The target is an ESX-1 secretion-associated protein from Streptomyces.

Target sequence: MSKEEACATVDAALGRLEVPLQLLADGGTPVSWVDDYRDGAKTFHKVGKEGPGTVGYFAEGLGGDLDRLVTALDGQQTAAAKAIGDVVTNRARNLKGACARD

Starting nanobody, numbered sequentially along the chain: EVQLVESGGGLVQPGGSLTLSCAASGSISSFQLLAWYRQAPGKKRELVAGIANDGFINYMDSVKGRFTISRDNAKNSVYLQMNSLRAEDTAVYYCAALDLDEDDSDYWGQGTLVTVSS

Structure prediction before any mutation:
Amino acid sequence: MSKEEACATVDAALGRLEVPLQLLADGGTPVSWVDDYRDGAKTFHKVGKEGPGTVGYFAEGLGGDLDRLVTALDGQQTAAAKAIGDVVTNRARNLKGACARD
Amino acid sequence: EVQLVESGGGLVQPGGSLTLSCAASGSISSFQLLAWYRQAPGKKRELVAGIANDGFINYMDSVKGRFTISRDNAKNSVYLQMNSLRAEDTAVYYCAALDLDEDDSDYWGQGTLVTVSS
Repeated sequence: MSKEEACATVDAALGRLEVPLQLLADGGTPVSWVDDYRDGAKTFHKVGKEGPGTVGYFAEGLGGDLDRLVTALDGQQTAAAKAIGDVVTNRARNLKGACARD
Repeated sequence: EVQLVESGGGLVQPGGSLTLSCAASGSISSFQLLAWYRQAPGKKRELVAGIANDGFINYMDSVKGRFTISRDNAKNSVYLQMNSLRAEDTAVYYCAALDLDEDDSDYWGQGTLVTVSS
């Protein structure tokens, strides 16, 4: 997977998570979004395995963060889910930074 | 501005071990990624191991279980312990400190050569 392909995939996946992550940050924990987090995690793990260098590094980390978020939401661990959501948001920023660099 | 200097490279037999060190001229605590990259002749530079500022560590698949990255913020240093070395690990190894929030704040060392040969 080229850096261009990896970063296009990242942008699309982050776009699909934008609303779920905002609702989580605003204090909601809607279970209807858990599948979106699961799908995002699979996508980022794929980019982590196939993507180059720094992009792959942060994508793998983000996939793991989303796995932990799903586990917290499945266990109805509201405080943990909100804390993990903050980690997800920060790592997504780092991943966007990696994609913006040559 | 930070300058990075690698050391610890050399010639080692297959199965041997080396410790690479990266000394920074200033604080490394604020970089989002501290990493070791390597480049073998005729190949693209690849990320070997990284440690993020939140403590997340990851390795390329071929070195997992053999290599360990660590940092010492008090000494402004990053380390790579390399065990069970193979001929395929032969490369120039680079230390890097990346500030992903700021342009032109990525820093790279000049590299240290590791040769794994009988």

All structures and binding effects described here were inferred by computation, and none was measured.

## Round 1: N58R/E102D/D106A

The N58R/E102D/D106A form was predicted to grip the target far less tightly than the starting design, which remained the parent (the best design so far). In the parent, binder Asn58 lay against target Tyr57, while target Arg101 was held by the binder's Glu102 backbone and a salt bridge from Asp106. The variant could not be placed reliably. Removing the Asp106 charge may have hurt, but that substitution was not tested alone.

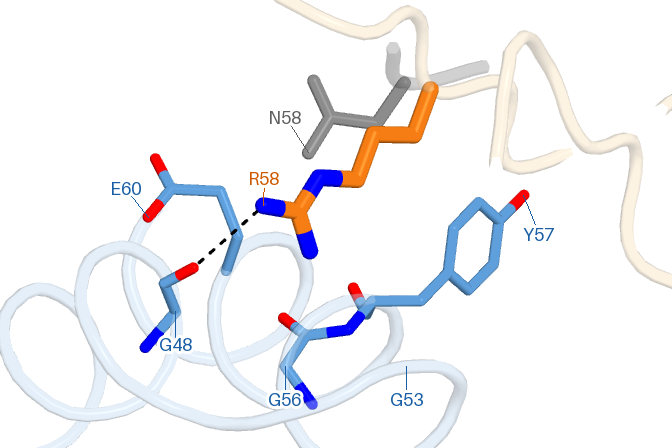
N58R near target Gly48, Tyr57 and Glu60, with the old side chain in gray, the new one in orange and target residues in blue. Only one of the repeated predictions is pictured each time, with dashes for its possible hydrogen bonds; only those that persist from model to model count as bonds in the text.

## Round 2: I57F

Following I57F, the modelled complex was far less stable, and the substitution was dropped. Binder Ile57, in CDR2, had only grazed target Tyr57, and the variant had no dependable pose. So slight a contact does not explain so large a loss.

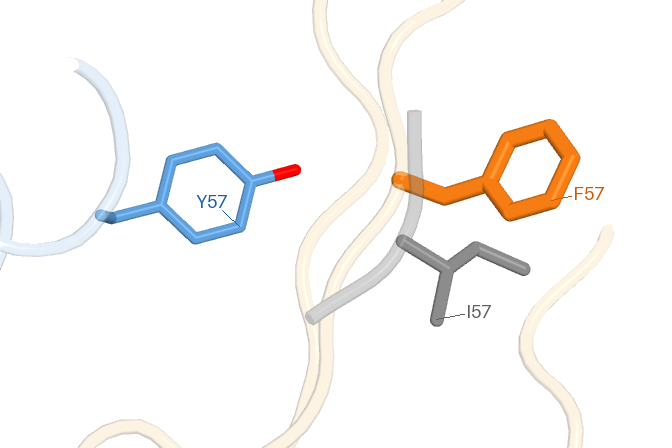
I57F beside target Tyr57.

## Round 3: F56Y/L98G

The binder with F56Y/L98G was a far weaker predicted hit than the parent. Binder Phe56 had rested against target Tyr57, Gly61 and Arg91, while binder Leu98 only brushed target Thr54. No trustworthy pose emerged. An added hydroxyl may fit poorly at position 56, or glycine may loosen CDR3.

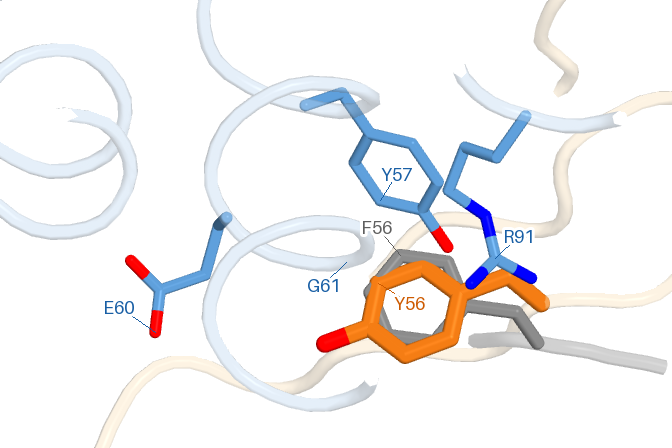
F56Y among target Tyr57, Glu60, Gly61 and Arg91.

## Round 4: G50D/D101F/E102R

In this model, G50D/D101F/E102R left the binder far worse at binding, with its position unresolved. The backbones of binder Gly50 and Glu102 had hydrogen-bonded to target Tyr57 and Arg101, respectively, and binder Asp101 had skimmed target Arg93 and Asn94. Aspartate might crowd Tyr57, and trading two CDR3 acids for an aromatic and a base probably suits this arginine-rich surface poorly.

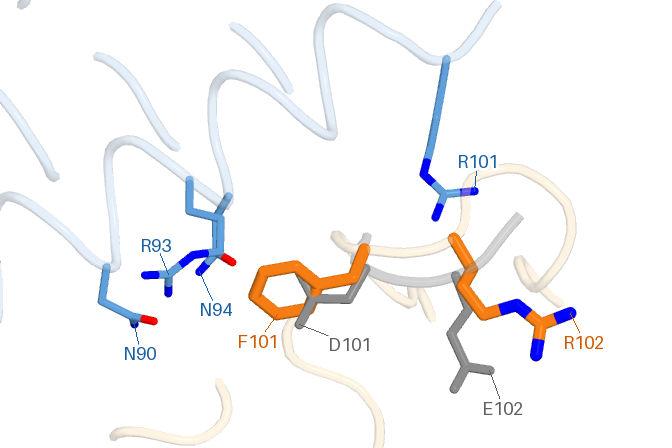
D101F/E102R laid onto the parent's pose, near target Arg93, Asn94 and Arg101.

## Round 5: Q32T/G50F/L100T

With Q32T/G50F/L100T, affinity was expected to decrease, so the parent stayed. Binder Gln32 had touched target Asn94, and binder Leu100 had covered target Phe58, Asn94 and Arg101. The variant's placement was uncertain. Threonine offers less hydrophobic surface than leucine, and a ring at position 50 could obstruct the backbone bond to target Tyr57.

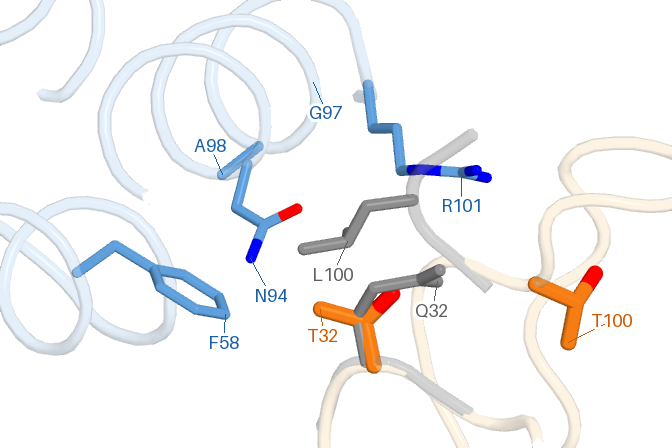
Q32T/L100T overlaid on the parent's pose, with target Phe58, Asn94 and Arg101.

## Round 6: G50V/A52M

The G50V/A52M form was computed to hold the target far less tightly. Binder Gly50 and Ala52 had both hydrogen-bonded to target Tyr57 through their backbones, with Ala52 also packed against it. No convincing pose was found. Backbone bonds require a close approach, which larger side chains plausibly prevent.

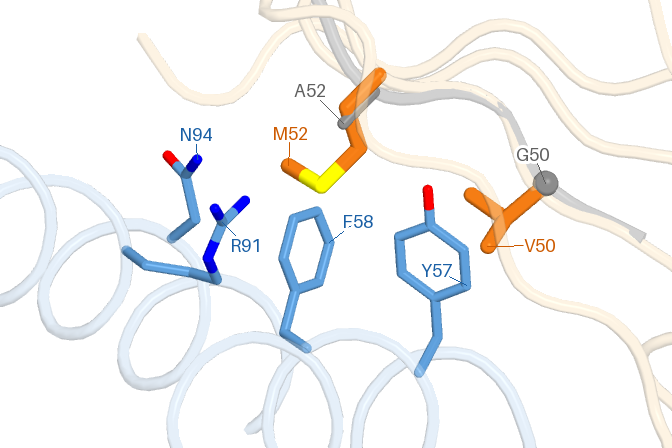
G50V/A52M superimposed on the parent's pose, beside target Tyr57, Phe58 and Arg91.

## Round 7: D99N/L100F

After D99N/L100F, the predicted complex was more stable, and this variant became the parent. Binder Asn99 kept the backbone bond to target Arg101. Binder Phe100 retained leucine's contacts with target Phe58 and Arg101, left Asn94, and reached Thr54, Gly97 and Ala98.

Small helical residues such as glycine and alanine leave room for a flat ring, so better packing is a reasonable inference, though the two substitutions were not separated. Elsewhere, binder Gln32 gained a hydrogen bond to target Asn94, and target Thr54 exchanged a hydrogen bond from binder Tyr37 for packing with binder Leu47.

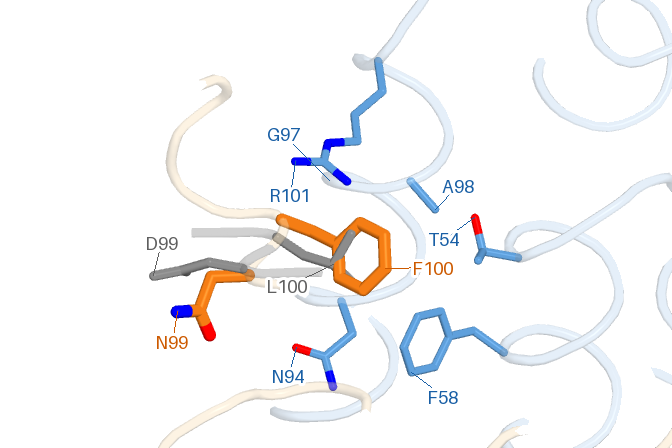
D99N/L100F with target Thr54, Phe58, Gly97, Ala98 and Arg101.

## Round 8: L34M/N58R/L98E

The binder carrying L34M/N58R/L98E was a stronger predicted hit and replaced the parent. Like the asparagine before it, binder Arg58 lay against target Tyr57, but it also reached target Glu60 and hydrogen-bonded to the backbones of Gly48 and Gly56. Binder Glu98 formed a salt bridge with target Arg101, where leucine had made no lasting contact.

Binder position 34 had no steady contact before or after, and binder Leu33 lost its packing on target Phe58. The new interactions at either 58 or 98 could account for the gain.

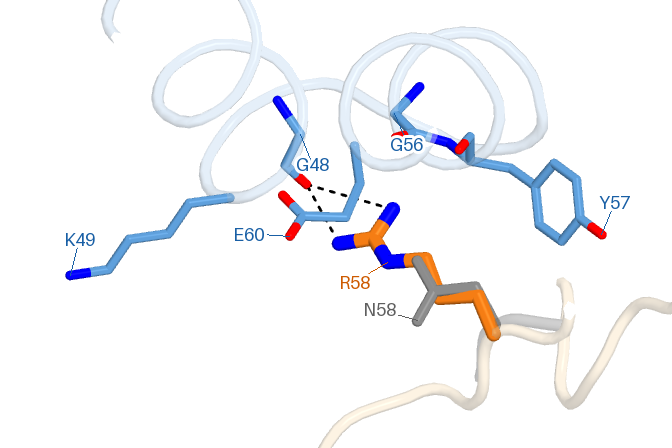
N58R alongside target Gly48, Gly56, Tyr57 and Glu60.

## Round 9: G50Y/F56R

In the model, G50Y/F56R appeared to make binding far worse, and no reliable pose remained. Both binder positions had made backbone bonds to target Tyr57, and binder Phe56 had also packed against target Arg91. Tyrosine is probably too bulky for position 50, and arginine at 56 would bring like charges together.

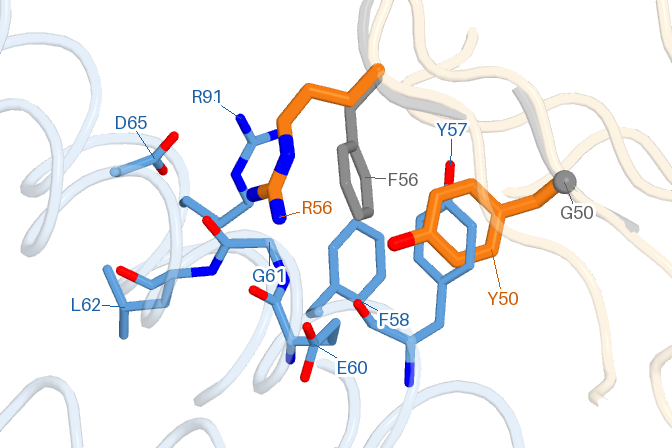
G50Y/F56R laid onto the parent's pose, near target Tyr57, Glu60, Gly61 and Arg91.

## Round 10: F100Y

With F100Y, affinity was predicted to fall, so phenylalanine stayed. Binder Tyr100 still met target Phe58, Gly97, Ala98 and Arg101 but no longer touched Thr54, and binder Gln32 lost its hydrogen bond to target Asn94. Only a hydroxyl had been added, which suggests that this patch prefers a ring with a nonpolar tip.

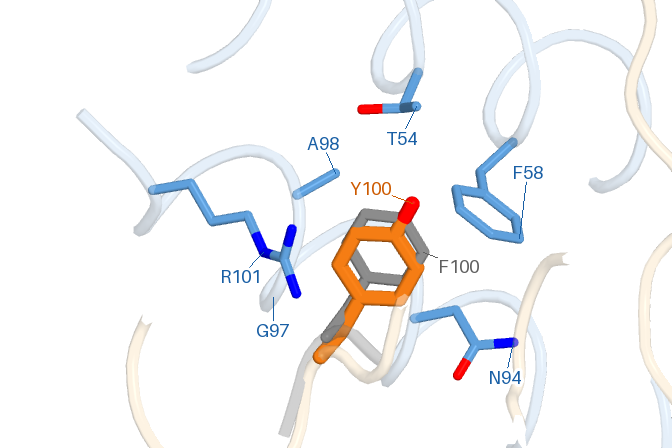
F100Y among target Thr54, Phe58, Gly97, Ala98 and Arg101.

## Round 11: R58K

The R58K form was predicted to grip the target more tightly and was carried forward. Binder Lys58 kept the packing on target Tyr57 and Glu60 but gave up arginine's bonds to the target backbone, while binder Ala52 regained packing on Tyr57. The slimmer lysine may let CDR2 settle more comfortably. Extra hydrogen bonds do not always mean stronger predicted binding.

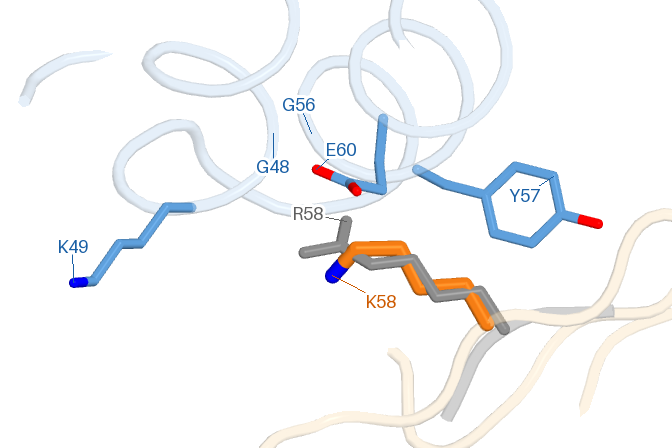
R58K near target Gly48, Gly56, Tyr57 and Glu60.

## Round 12: D54Q

Following D54Q, the computed complex was far less stable. Binder Asp54 had formed a salt bridge with target Arg91, whereas neutral Gln54 only grazed Arg91 and Asn94. The parent's salt bridge from binder Asp101 to target Arg93 also disappeared, and a new one from binder Lys58 to target Glu60 did not compensate. This single substitution argued for keeping a negative charge at position 54.

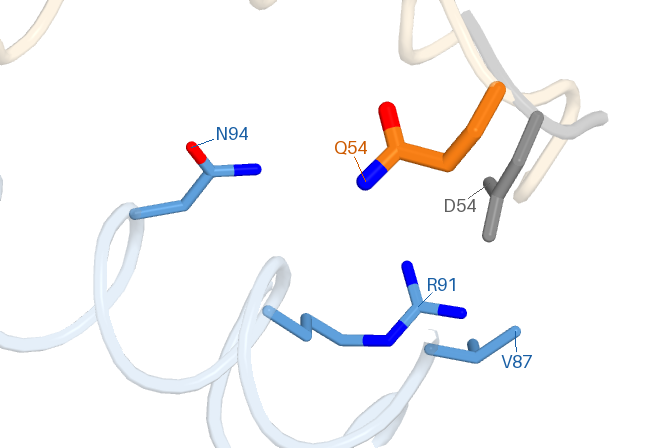
D54Q beside target Val87, Arg91 and Asn94.

## Round 13: L33M/K58S/D101Q

The binder with L33M/K58S/D101Q was predicted to be a hit comparable to the parent, which was retained. Binder Met33 added target Phe58 to its contact with Tyr57. Binder Ser58 stayed against target Tyr57 and replaced packing on Glu60 with a hydrogen bond. Binder Gln101 traded the salt bridge to target Arg93 for packing there and hydrogen bonds to Asn90 and Asn94.

Binder Gln32 and Phe100 also gained contacts, while binder Ala52 lost its packing on target Tyr57. The gains and losses seem to have cancelled.

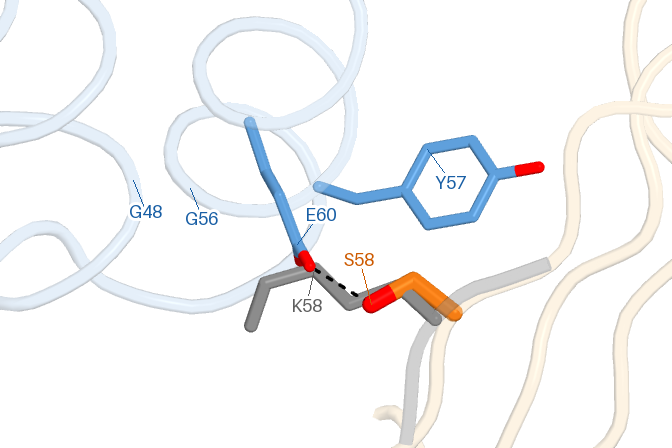
K58S with target Gly48, Gly56, Tyr57 and Glu60.

## Round 14: A52V/F56Y/N99W

As modelled, A52V/F56Y/N99W left the nanobody far worse at binding, without a credible pose. Binder Ala52 and Phe56 had both pressed against target Tyr57, while binder Asn99 by now only skimmed target Arg101. All three side chains grew, so crowding is plausible. F56Y had also featured in the round 3 loss, but was never tested alone.

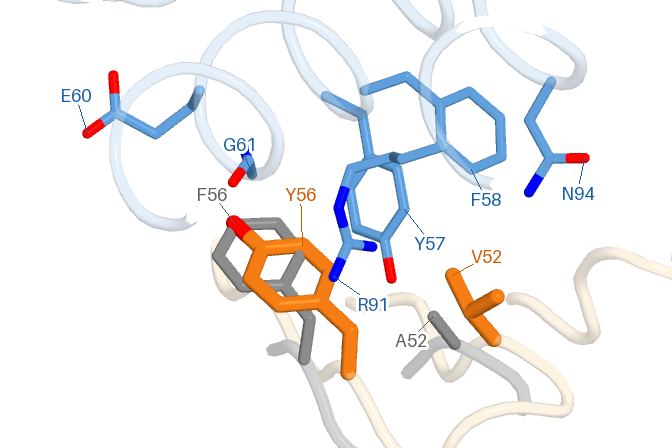
A52V/F56Y near target Tyr57, Phe58, Gly61 and Arg91.

## Round 15: N99D/F100S/D101Y

With N99D/F100S/D101Y, affinity was expected to drop sharply, and the binder could not be positioned with confidence. N99D restored the starting residue at a marginal contact. The likelier costs were losing the Phe100 ring that covered target Phe58, Gly97 and Ala98, and the Asp101 charge that paired with target Arg93.

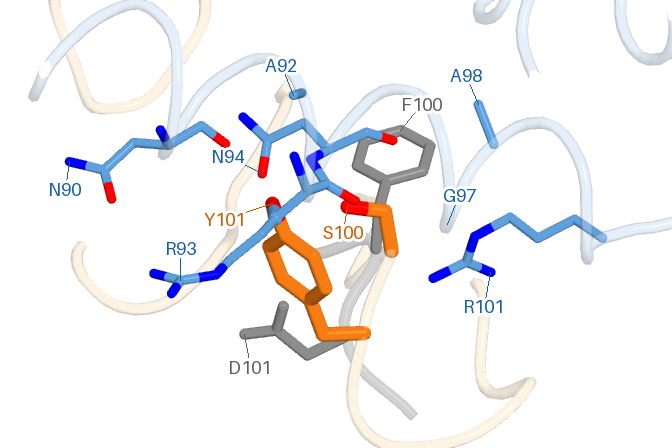
F100S/D101Y beside target Arg93, Asn94, Gly97, Ala98 and Arg101.

## Round 16: L33M/F100P

The L33M/F100P form was predicted to hold the target less tightly. Binder Met33 stayed on target Tyr57. Binder Pro100 touched target Phe58, Asn94, Gly97 and Ala98 but lacked phenylalanine's reach to Thr54 and Arg101.

Binder Gln32 and Tyr37 picked up contacts, yet binder Leu47 came away from target Thr54 and Tyr57, and binder Gly50 lost its backbone bond. Proline may have reshaped CDR3 and shifted the whole binder, although its effect was not isolated.

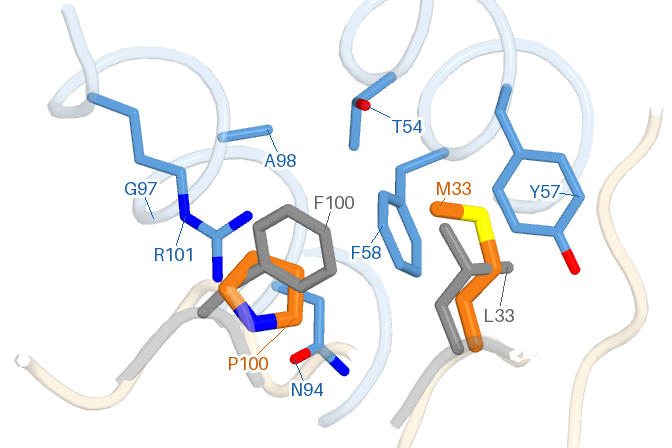
L33M/F100P with target Thr54, Tyr57, Phe58 and Arg101.

## Round 17: A52F/F56W/F100Q

After A52F/F56W/F100Q, the modelled complex was far less stable and its geometry uncertain. Two substitutions enlarged binder residues that had fitted against target Tyr57. The third put a polar amide where binder Phe100 had covered target Phe58 and Ala98. Crowding, lost hydrophobic packing or both could be responsible.

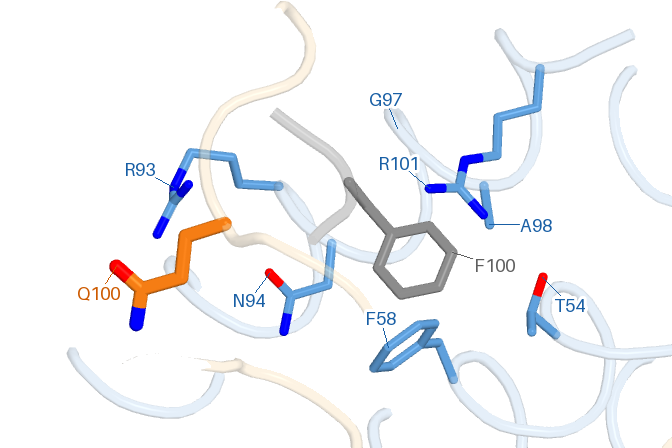
F100Q overlaid on the parent's pose, among target Thr54, Phe58, Ala98 and Arg101.

## Round 18: A52V

The binder with A52V alone was a far weaker predicted hit than the parent. Binder Ala52 had both packed against target Tyr57 and bonded to it through the backbone, and with valine no reliable pose was found. This suggests too little room for even a small branched side chain, consistent with the losses in every round that enlarged position 52.

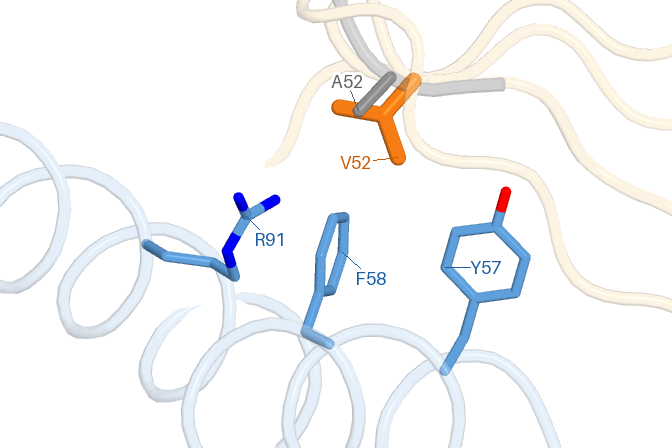
A52V beside target Tyr57, Phe58 and Arg91.

## Round 19: Q32N/K58R/E98L

In this model, Q32N/K58R/E98L appeared to leave binding far worse. Binder Asn32 packed on target Asn94, which glutamine had only brushed. Binder Arg58 recovered its bonds to the backbones of target Gly48 and Gly56, while binder Ala52 lost its packing on target Tyr57, reversing round 11. Binder Leu98 could not keep glutamate's salt bridge with target Arg101, which probably added to the cost.

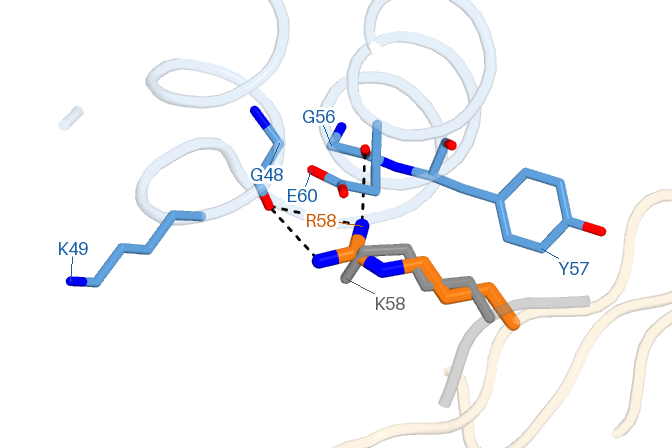
K58R near target Gly48, Gly56, Tyr57 and Glu60.

## The best design and what the target wants

The best design was the round 11 variant, which differed from the start by L34M/N58K/L98E/D99N/L100F. It was predicted to bind far better than the start, with a confidently modelled interface.

Final sequence: EVQLVESGGGLVQPGGSLTLSCAASGSISSFQLMAWYRQAPGKKRELVAGIANDGFIKYMDSVKGRFTISRDNAKNSVYLQMNSLRAEDTAVYYCAAENFDEDDSDYWGQGTLVTVSS

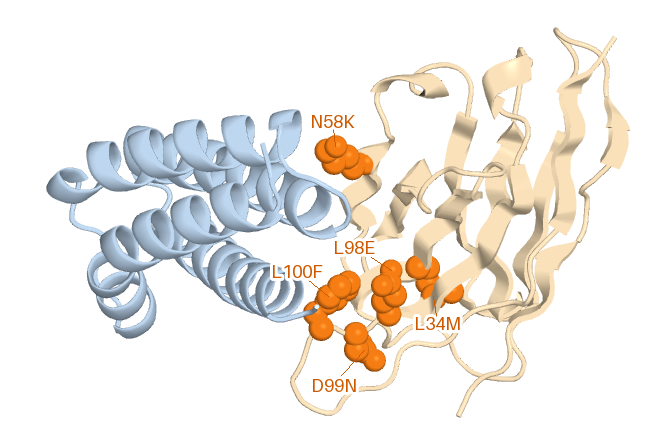
The whole final complex, with the target in pale blue, the binder in pale orange and side chains that differ from the start as orange spheres.

The predictions favor a close fit around target Tyr57. On the binder, that means tiny Gly50 and Ala52 for backbone hydrogen bonds, surrounded by hydrophobic Leu33, Leu47 and Phe56. At binder position 58, lysine was preferred to arginine, although serine was tolerated in one combination. A second packing site, around target Thr54, Phe58, Gly97 and Ala98, was best served by phenylalanine at binder position 100.

They also favor binder acids facing the target's arginines: Asp54 with Arg91, Glu98 and Asp106 with Arg101, and Asp101 with Arg93. The evidence is clearest for Asp54. The others changed only in combinations, and glutamine replaced Asp101 in one of those without a net predicted cost.

The substitutions to avoid, according to the predictions, are those that enlarge binder Ala52, neutralize Asp54, add a hydroxyl to Phe100 or replace Ile57 with phenylalanine. Binder Gly50 and Phe56 are probably best left alone too, since every combination that altered either was predicted to bind worse.